Let's begin with our target, a bacterial DUF4440 domain-containing protein: MEAIRAAMDHLIDRATNYDIDALQSIYHDDFHTTLVAPDSTVTTFNKQEFIEHFRKQADAGKHQLNTWAEWHDFHILGDTGVSVLTRKHSGMNNQEMKLLCNIEWRFEDGRWQVLREAIFMQPLDS

And here is the nanobody we started from: ELQLVESGGGLVQAGGSLTVSCAASGRTFSVIALGWSRQAPGKERELVAGIFPSGTTYYADTVKGRFTISRDNAKNTLYLQMNSLKPEDTAMYYCAALLVISSTGSALYWGQGTQVTVSG

The two are predicted to dock like this:
Amino acid sequence: MEAIRAAMDHLIDRATNYDIDALQSIYHDDFHTTLVAPDSTVTTFNKQEFIEHFRKQADAGKHQLNTWAEWHDFHILGDTGVSVLTRKHSGMNNQEMKLLCNIEWRFEDGRWQVLREAIFMQPLDS
Amino acid sequence: ELQLVESGGGLVQAGGSLTVSCAASGRTFSVIALGWSRQAPGKERELVAGIFPSGTTYYADTVKGRFTISRDNAKNTLYLQMNSLKPEDTAMYYCAALLVISSTGSALYWGQGTQVTVSG
């Protein structure tokens, strides 16, 4: 329980401070993320693409990233972990956008690493 | 870095029409959604129209049937055609772009806005 919770808290802290070196260590080399837009459009990024986007974002000027998280569930079985949480990011209408996140973790090289994310964006207000 | 520049605002009579444009340049490859928001003095910013990569569109109830969002991928330009304008449509209109890459990475960009004033 606490190990995955602590790993996710660490990830949020390092990512919201644009710590690229930490992100390289937290994300598994085989990482990829799947983003599902409200219209069911799917976009994927691998680790290299994700890190490069973060680096470019930091170089262009760091804007404040949201640290809010609401935990729903987590499970650990051996070297595999799964966590389900909701995150907040800035939306188009100055509204906070909620992202429902399913995160797969793997314990490898003495630490918990993020292997995959499935991110479901909440619909824009109808 | 992503840059958004709006143009086409101005003064128009009630019942008239106006098209505002947004030129996008830079890092457009990660954009998940594009849209138009507006903010009138003393009011909260309101998303009036949006378009997803699939071409699916969204409209606020207050503008549905009167406004049309579109994009020209060859010109990297987003448009908002506004018809049957009313004084309550008076606002600063902002082009917006949403980039979400992970549970921890996202960015919301907007331009400086273009003023639309509907007199009547």

We'll number each chain sequentially, without an antibody numbering scheme. Every structure and every change in binding came from a computational model, and none was measured.

The site combined the target's strands, helices and loops. In the binder's CDR3, Val100 lay on target Leu35, Leu99 and Met121, Ile101 sat among aromatic rings, and Ser103 hydrogen-bonded to target Arg87, His89 and Glu117. CDR2 met the target loop around Pro38 and Asp39, while the framework reached target Met92. Each mutant was made from the best design so far, which we'll call the parent sequence.

## Mutant 1: positions 58 and 101

Here Tyr58 to Phe in CDR2, with Ile101 to Val in CDR3, lowered predicted binding. Tyr58 had no consistent partner, but Ile101 had rested against target Phe45, Phe50, His53 and Phe54. Removing a carbon may have loosened that fit in this background, although the mutant could not be placed reliably and neither replacement was tested alone.

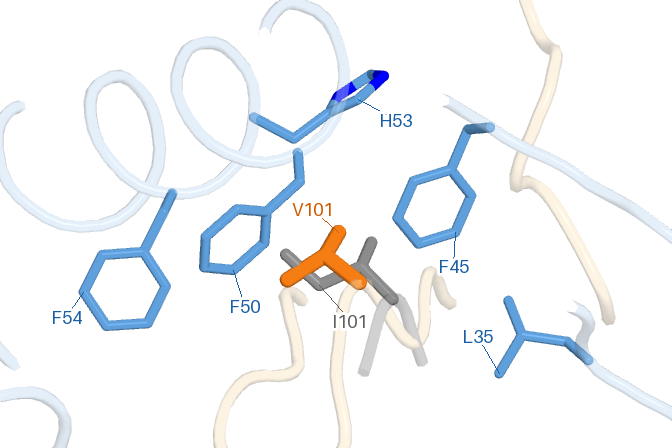
Ile101 to Val beside target Phe45, Phe50, His53 and Phe54, with the old side chain gray, the new one orange and the target's residues blue. These views use one predicted model apiece and draw its polar contacts as dashes; a bond that most other predictions lack is treated as absent in the text.

## Mutant 2: positions 58 and 100

For the mutant combining Tyr58 to Phe and Val100 to Ile, predicted affinity stayed about level. Phe58 reached target Met92 and Asn93, and Ile100 added target His89 to valine's hydrophobic partners. Target Met97 traded binder Leu98 for Ile32. The new contacts brought no clear benefit, so the parent sequence stood.

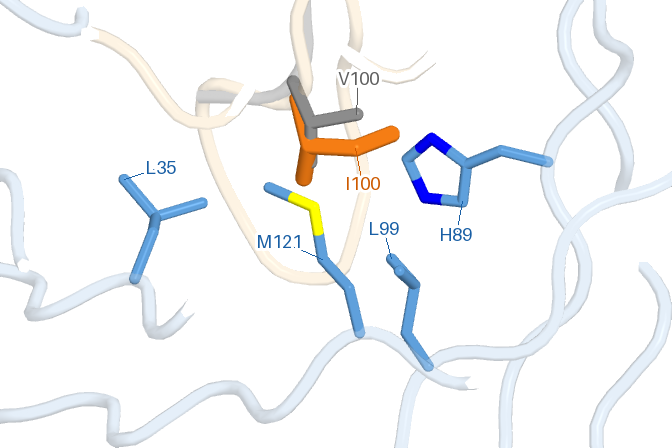
Val100 to Ile among target Leu35, His89, Leu99 and Met121.

## Mutant 3: positions 101 and 106

With Ile101 to Val and Ser106 to Pro, both in CDR3, computed affinity fell. Ser106 had hydrogen-bonded to target Gln57 and His63 through its backbone, and to His89 through its hydroxyl. Proline lacks both the hydroxyl and the amide hydrogen, so it may have disturbed the loop while valine trimmed the aromatic packing. No dependable pose emerged to check this.

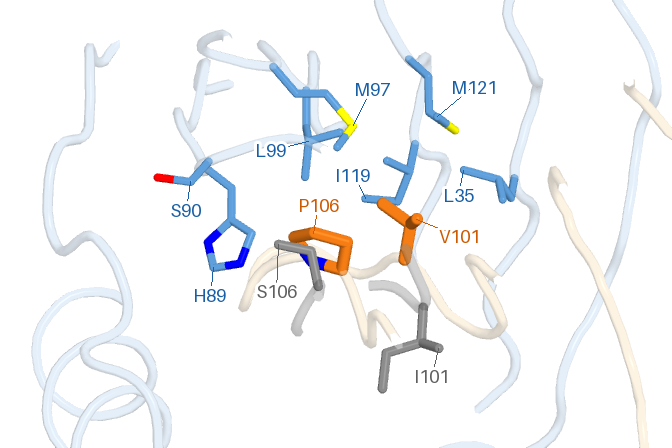
Ile101 to Val and Ser106 to Pro, with target Leu35, His89, Ser90 and Leu99.

## Mutant 4: positions 100 and 103

Once Val100 to Ile and Ser103 to Lys were introduced, binding was expected to decrease sharply. Ser103 had nestled against target Cys101, its hydroxyl bonded to Glu117. You might expect lysine to suit a glutamate, but its long chain probably lacked room. That remains an inference, since the model found no convincing arrangement.

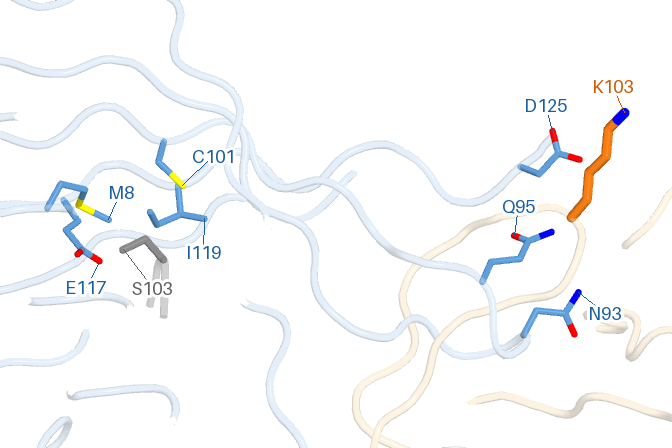
Ser103 to Lys, overlaid on the parent's pose, near target Met8, Cys101, Glu117 and Ile119.

## Mutant 5: positions 58 and 102

Our model suggested that Tyr58 to Arg with Ser102 to Thr hindered recognition of the target. Tyr58 had no regular contact to lose, while Ser102 in CDR3 had touched target Phe50. Either the new charge or threonine's extra methyl could have interfered, but the pose was too uncertain to tell.

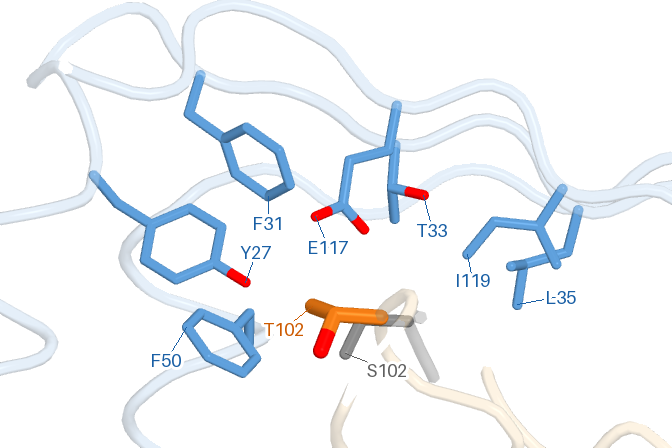
Ser102 to Thr near target Tyr27, Thr33, Leu35 and Phe50.

## Mutant 6: positions 100 and 106

Here Val100 to Ile with Ser106 to Ala raised predicted binding, and this became the parent sequence. Ile100 kept target Leu35, Leu99 and Met121. Ala106 stayed against target His89 but gave up serine's hydrogen bonds, and binder Ser103 lost its bond to that histidine too. Meanwhile, binder Leu98 gained target Met121, and binder Ala107 gained target His63. Better nonpolar packing plausibly outweighed the lost bonds, though the credit belongs to the pair.

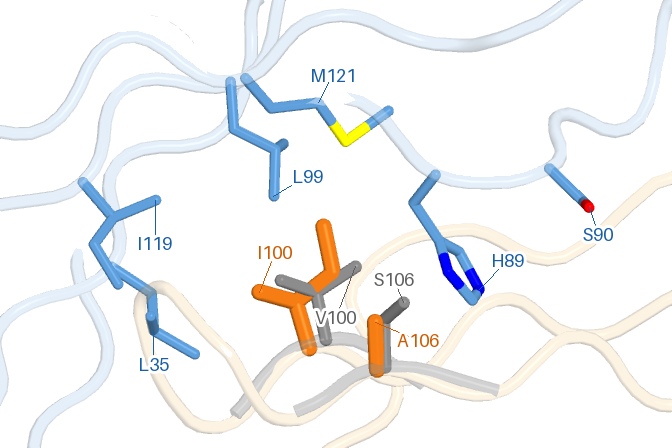
Val100 to Ile and Ser106 to Ala, with target Leu35, His89, Leu99 and Met121.

## Mutant 7: positions 27 and 105

For Arg27 to Asn in CDR1 with Gly105 to Ala in CDR3, modelled affinity fell. Arg27 had sat near the similarly charged target Lys56, whereas Asn27 only grazed target His53. Ala105 firmed up a faint contact with target Phe54. Both sound helpful, and apart from binder Ala107 losing target His63, the contacts offered little explanation.

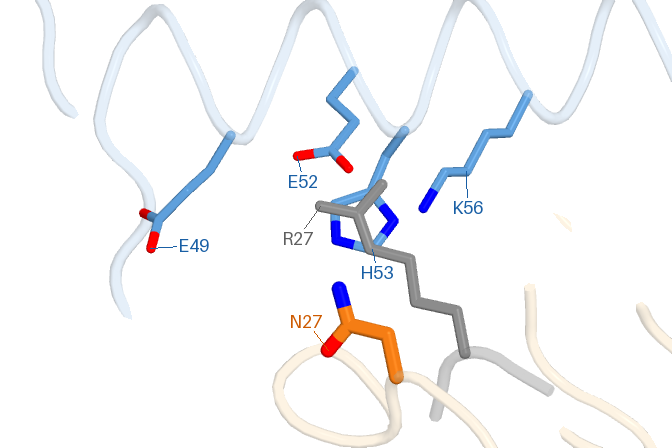
Arg27 to Asn near target Glu49, Glu52, His53 and Lys56.

## Mutant 8: position 52

With Phe52 to Ile alone, the binder's predicted affinity fell. This CDR2 ring had covered target Pro38, Asp39 and Leu124, and isoleucine kept only Leu124. The binder shifted, gaining a salt bridge from its Glu1 to target Lys56, but its Pro53 left target Thr41 and its Ser54 lost a hydrogen bond to target Asp39. A flat ring apparently helped seat the whole loop.

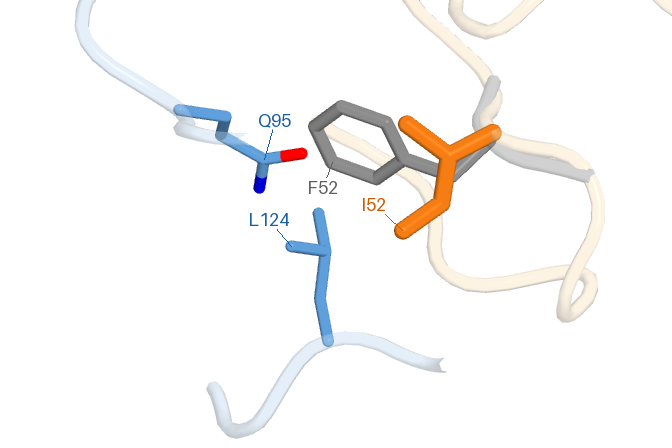
Phe52 to Ile near target Gln95 and Leu124, with the old binder overlaid on the new pose.

## Mutant 9: position 108

Once Leu108 to Trp was made in CDR3, binding was expected to drop far below that of the parent sequence. Leucine had lain against target Ser90 and Gly91, and the mutant had no trustworthy pose. So close to the target's backbone, there was probably too little space for an indole.

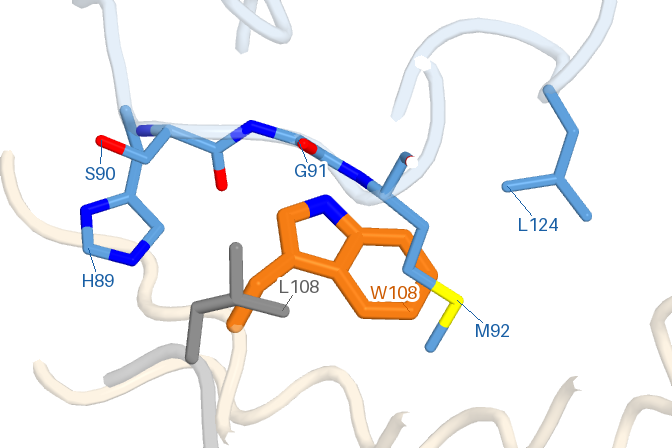
Leu108 to Trp, overlaid on the parent's pose, beside target Ser90, Gly91 and Met92.

## Mutant 10: position 52

Our model suggested that Phe52 to Tyr enhanced recognition, and the replacement was carried forward. Tyrosine preserved the ring's contacts with target Pro38, Asp39 and Leu124 and added a hydrogen bond to the Leu124 backbone. Binder Ala33 also reached that leucine. Compare this with isoleucine: the site seemed to want an aromatic ring, and to reward a hydroxyl at its tip.

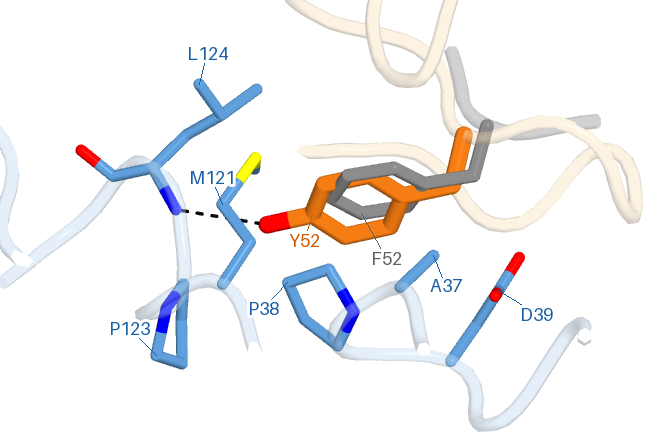
Phe52 to Tyr among target Pro38, Asp39, Pro123 and Leu124.

## Mutant 11: positions 102 and 107

Here Ser102 to Ile with Ala107 to Tyr greatly lowered predicted binding. Ile102 added target Thr33 to Phe50, and Tyr107 pressed on target Phe54 and Gln57, where alanine had only brushed Gln57 and His89. Elsewhere, however, contacts with target Ala37, Leu124 and Met92 were lost. The extra bulk in CDR3 may have kept the rest of the binder from settling.

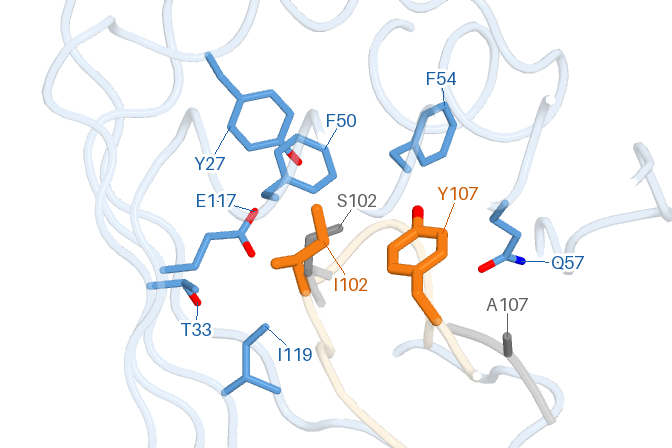
Ser102 to Ile and Ala107 to Tyr, with target Thr33, Phe50, Phe54 and Gln57.

## Mutant 12: positions 58 and 101

For Tyr58 to Phe with Ile101 to Val, computed affinity rose, giving a new parent sequence. Phe58 lay on target Leu124 and Asp125, as Tyr58 by now had. Val101 kept target Phe45 and His53, lost Phe50, and hydrogen-bonded through its backbone to target Thr33. Binder Ile100 gained target Met97, although binder Ala33 and Tyr52 lost packing against target Leu124.

You'll remember that this same pair hurt the starting design. The three replacements adopted since then had perhaps seated the loops so that a shorter side chain let the backbone approach the target.

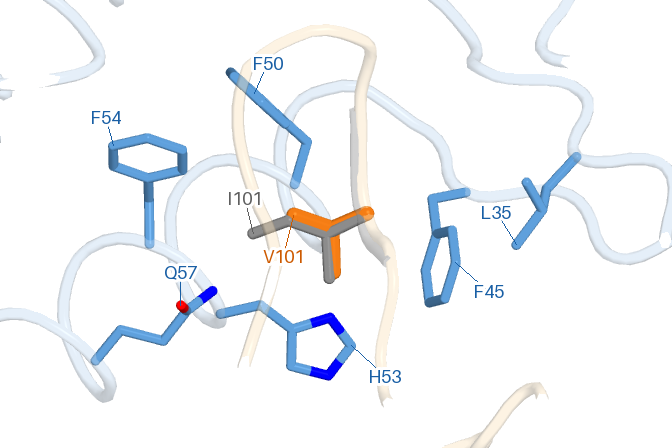
Ile101 to Val near target Leu35, Phe45, Phe50 and His53.

## Mutant 13: positions 29 and 56

With Phe29 to His in CDR1 and Thr56 to Asn in CDR2, predicted affinity fell steeply. Phe29 had leaned on target His53 and Thr56 on target Asp39, but their successors merely skimmed target Lys56 and Asp39, respectively. Binder Tyr52 also lost its hydrogen bond to target Leu124. The more polar side chains seemingly surrendered packing without finding bonds of their own.

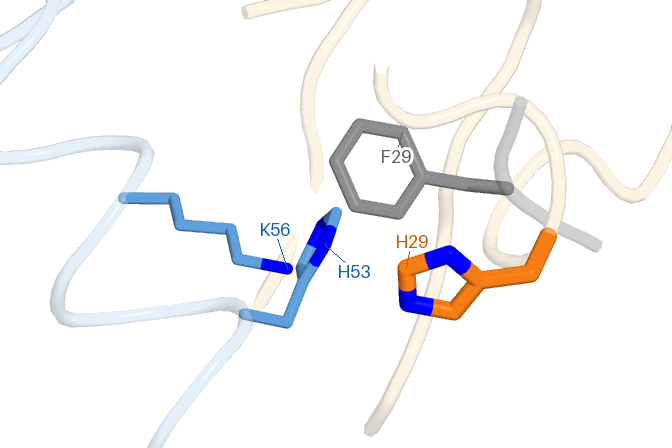
Phe29 to His beside target His53 and Lys56.

## Mutant 14: position 54

Once Ser54 to Phe was introduced in CDR2, binding was expected to decrease greatly. Serine had held target Asp39 through both backbone and side-chain hydrogen bonds. Phenylalanine instead lay on target Pro38 and Pro123, and the binder moved, its Ile32 leaving target Leu35 and Ala37. A new salt bridge from binder Arg27 to target Glu49 apparently could not compensate.

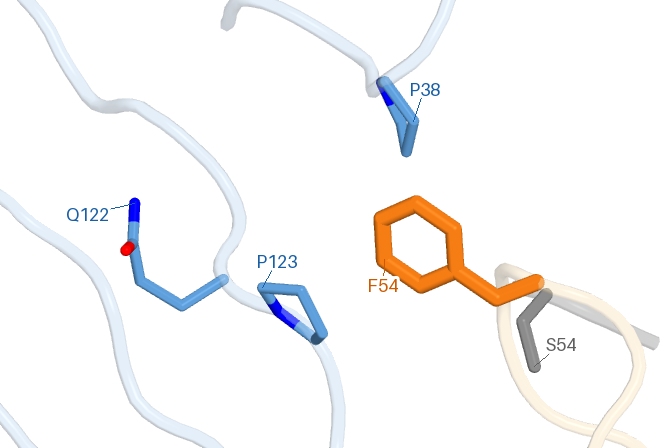
Ser54 to Phe near target Pro38, Gln122 and Pro123, with the old binder overlaid on the new pose.

## Mutant 15: position 54

Our model suggested that Ser54 to Asp severely hindered recognition. Both bonds to target Asp39 vanished, leaving a glancing contact with target Leu124. Aspartate's charged side chain cannot donate a hydrogen bond and would repel another carboxylate. Since two very different replacements lost the same bonds, serine's small hydroxyl was probably what mattered.

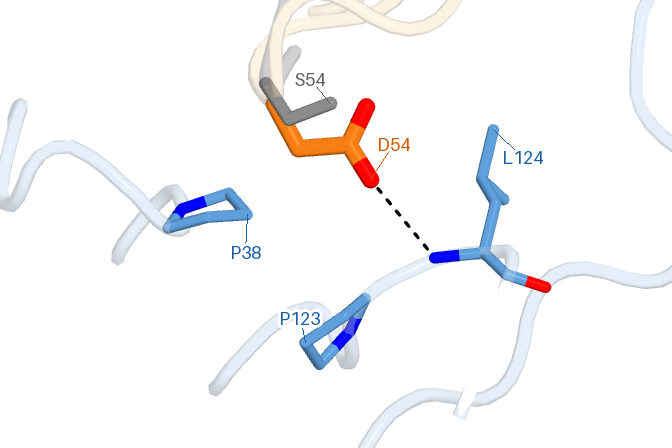
Ser54 to Asp near target Pro38, Pro123 and Leu124, with the old binder overlaid on the new pose.

## Mutant 16: positions 103 and 106

Here Ser103 to His with Ala106 to Asn lowered predicted binding by a wide margin. His103 still bonded to target Arg87 and Glu117, and reached beyond Cys101 to target residues including Met8, Leu11 and Ile119. Asn106 kept target His89 and bonded to the backbone of target Ser90. Yet the pose moved, and binder Ile32 lost target Leu35 while framework Ser37 lost its bond to target Met92. Accommodating the larger pair may have compromised the wider fit.

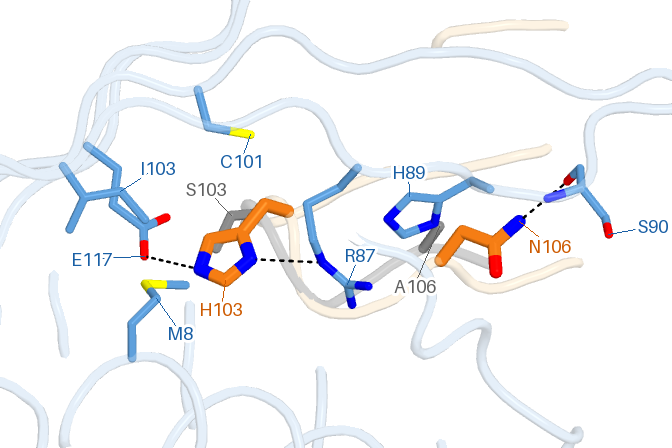
Ser103 to His and Ala106 to Asn, with target Arg87, His89, Ser90, Cys101 and Glu117.

## The design and its lessons

The best design was mutant 12, carrying Phe52 to Tyr, Tyr58 to Phe, Val100 to Ile, Ile101 to Val and Ser106 to Ala: ELQLVESGGGLVQAGGSLTVSCAASGRTFSVIALGWSRQAPGKERELVAGIYPSGTTFYADTVKGRFTISRDNAKNTLYLQMNSLKPEDTAMYYCAALLIVSSTGAALYWGQGTQVTVSG

Its predicted binding was far better than that of the starting nanobody, with moderate confidence in the modelled interface.

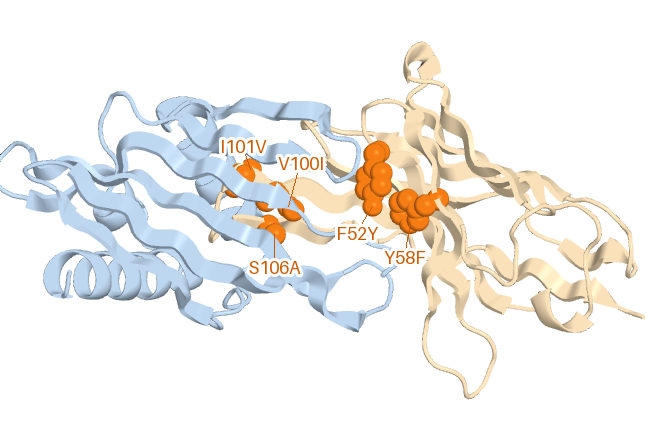
The final complex, with the target pale blue, the binder pale orange and the side chains that differ from the start as orange spheres.

So what did this target want? In CDR3, the predictions favored branched hydrophobic side chains at 100 and 101, with isoleucine on target Leu35, Met97, Leu99 and Met121, and valine against target Phe45 and His53. That valine, paired with binder Phe58, helped only after other replacements were in place. Further along the loop, they favored small residues: serine at 102, serine at 103 to bond with target Glu117, and alanine at 106 and 107.

In CDR2, they favored tyrosine at 52, bridging target Pro38 and Asp39 to the Leu124 backbone, and serine at 54 to bond with Asp39. Binder Phe29, Thr56 and Phe58 supplied surrounding packing, while the framework held target Met92.

The things to avoid, by these predictions, were losing the ring at binder position 52, putting bulk or negative charge at 54, and placing tryptophan at 108. Every mutant that enlarged a residue between 102 and 107 also fared worse, always alongside a second replacement, and even when the larger side chain made more contacts.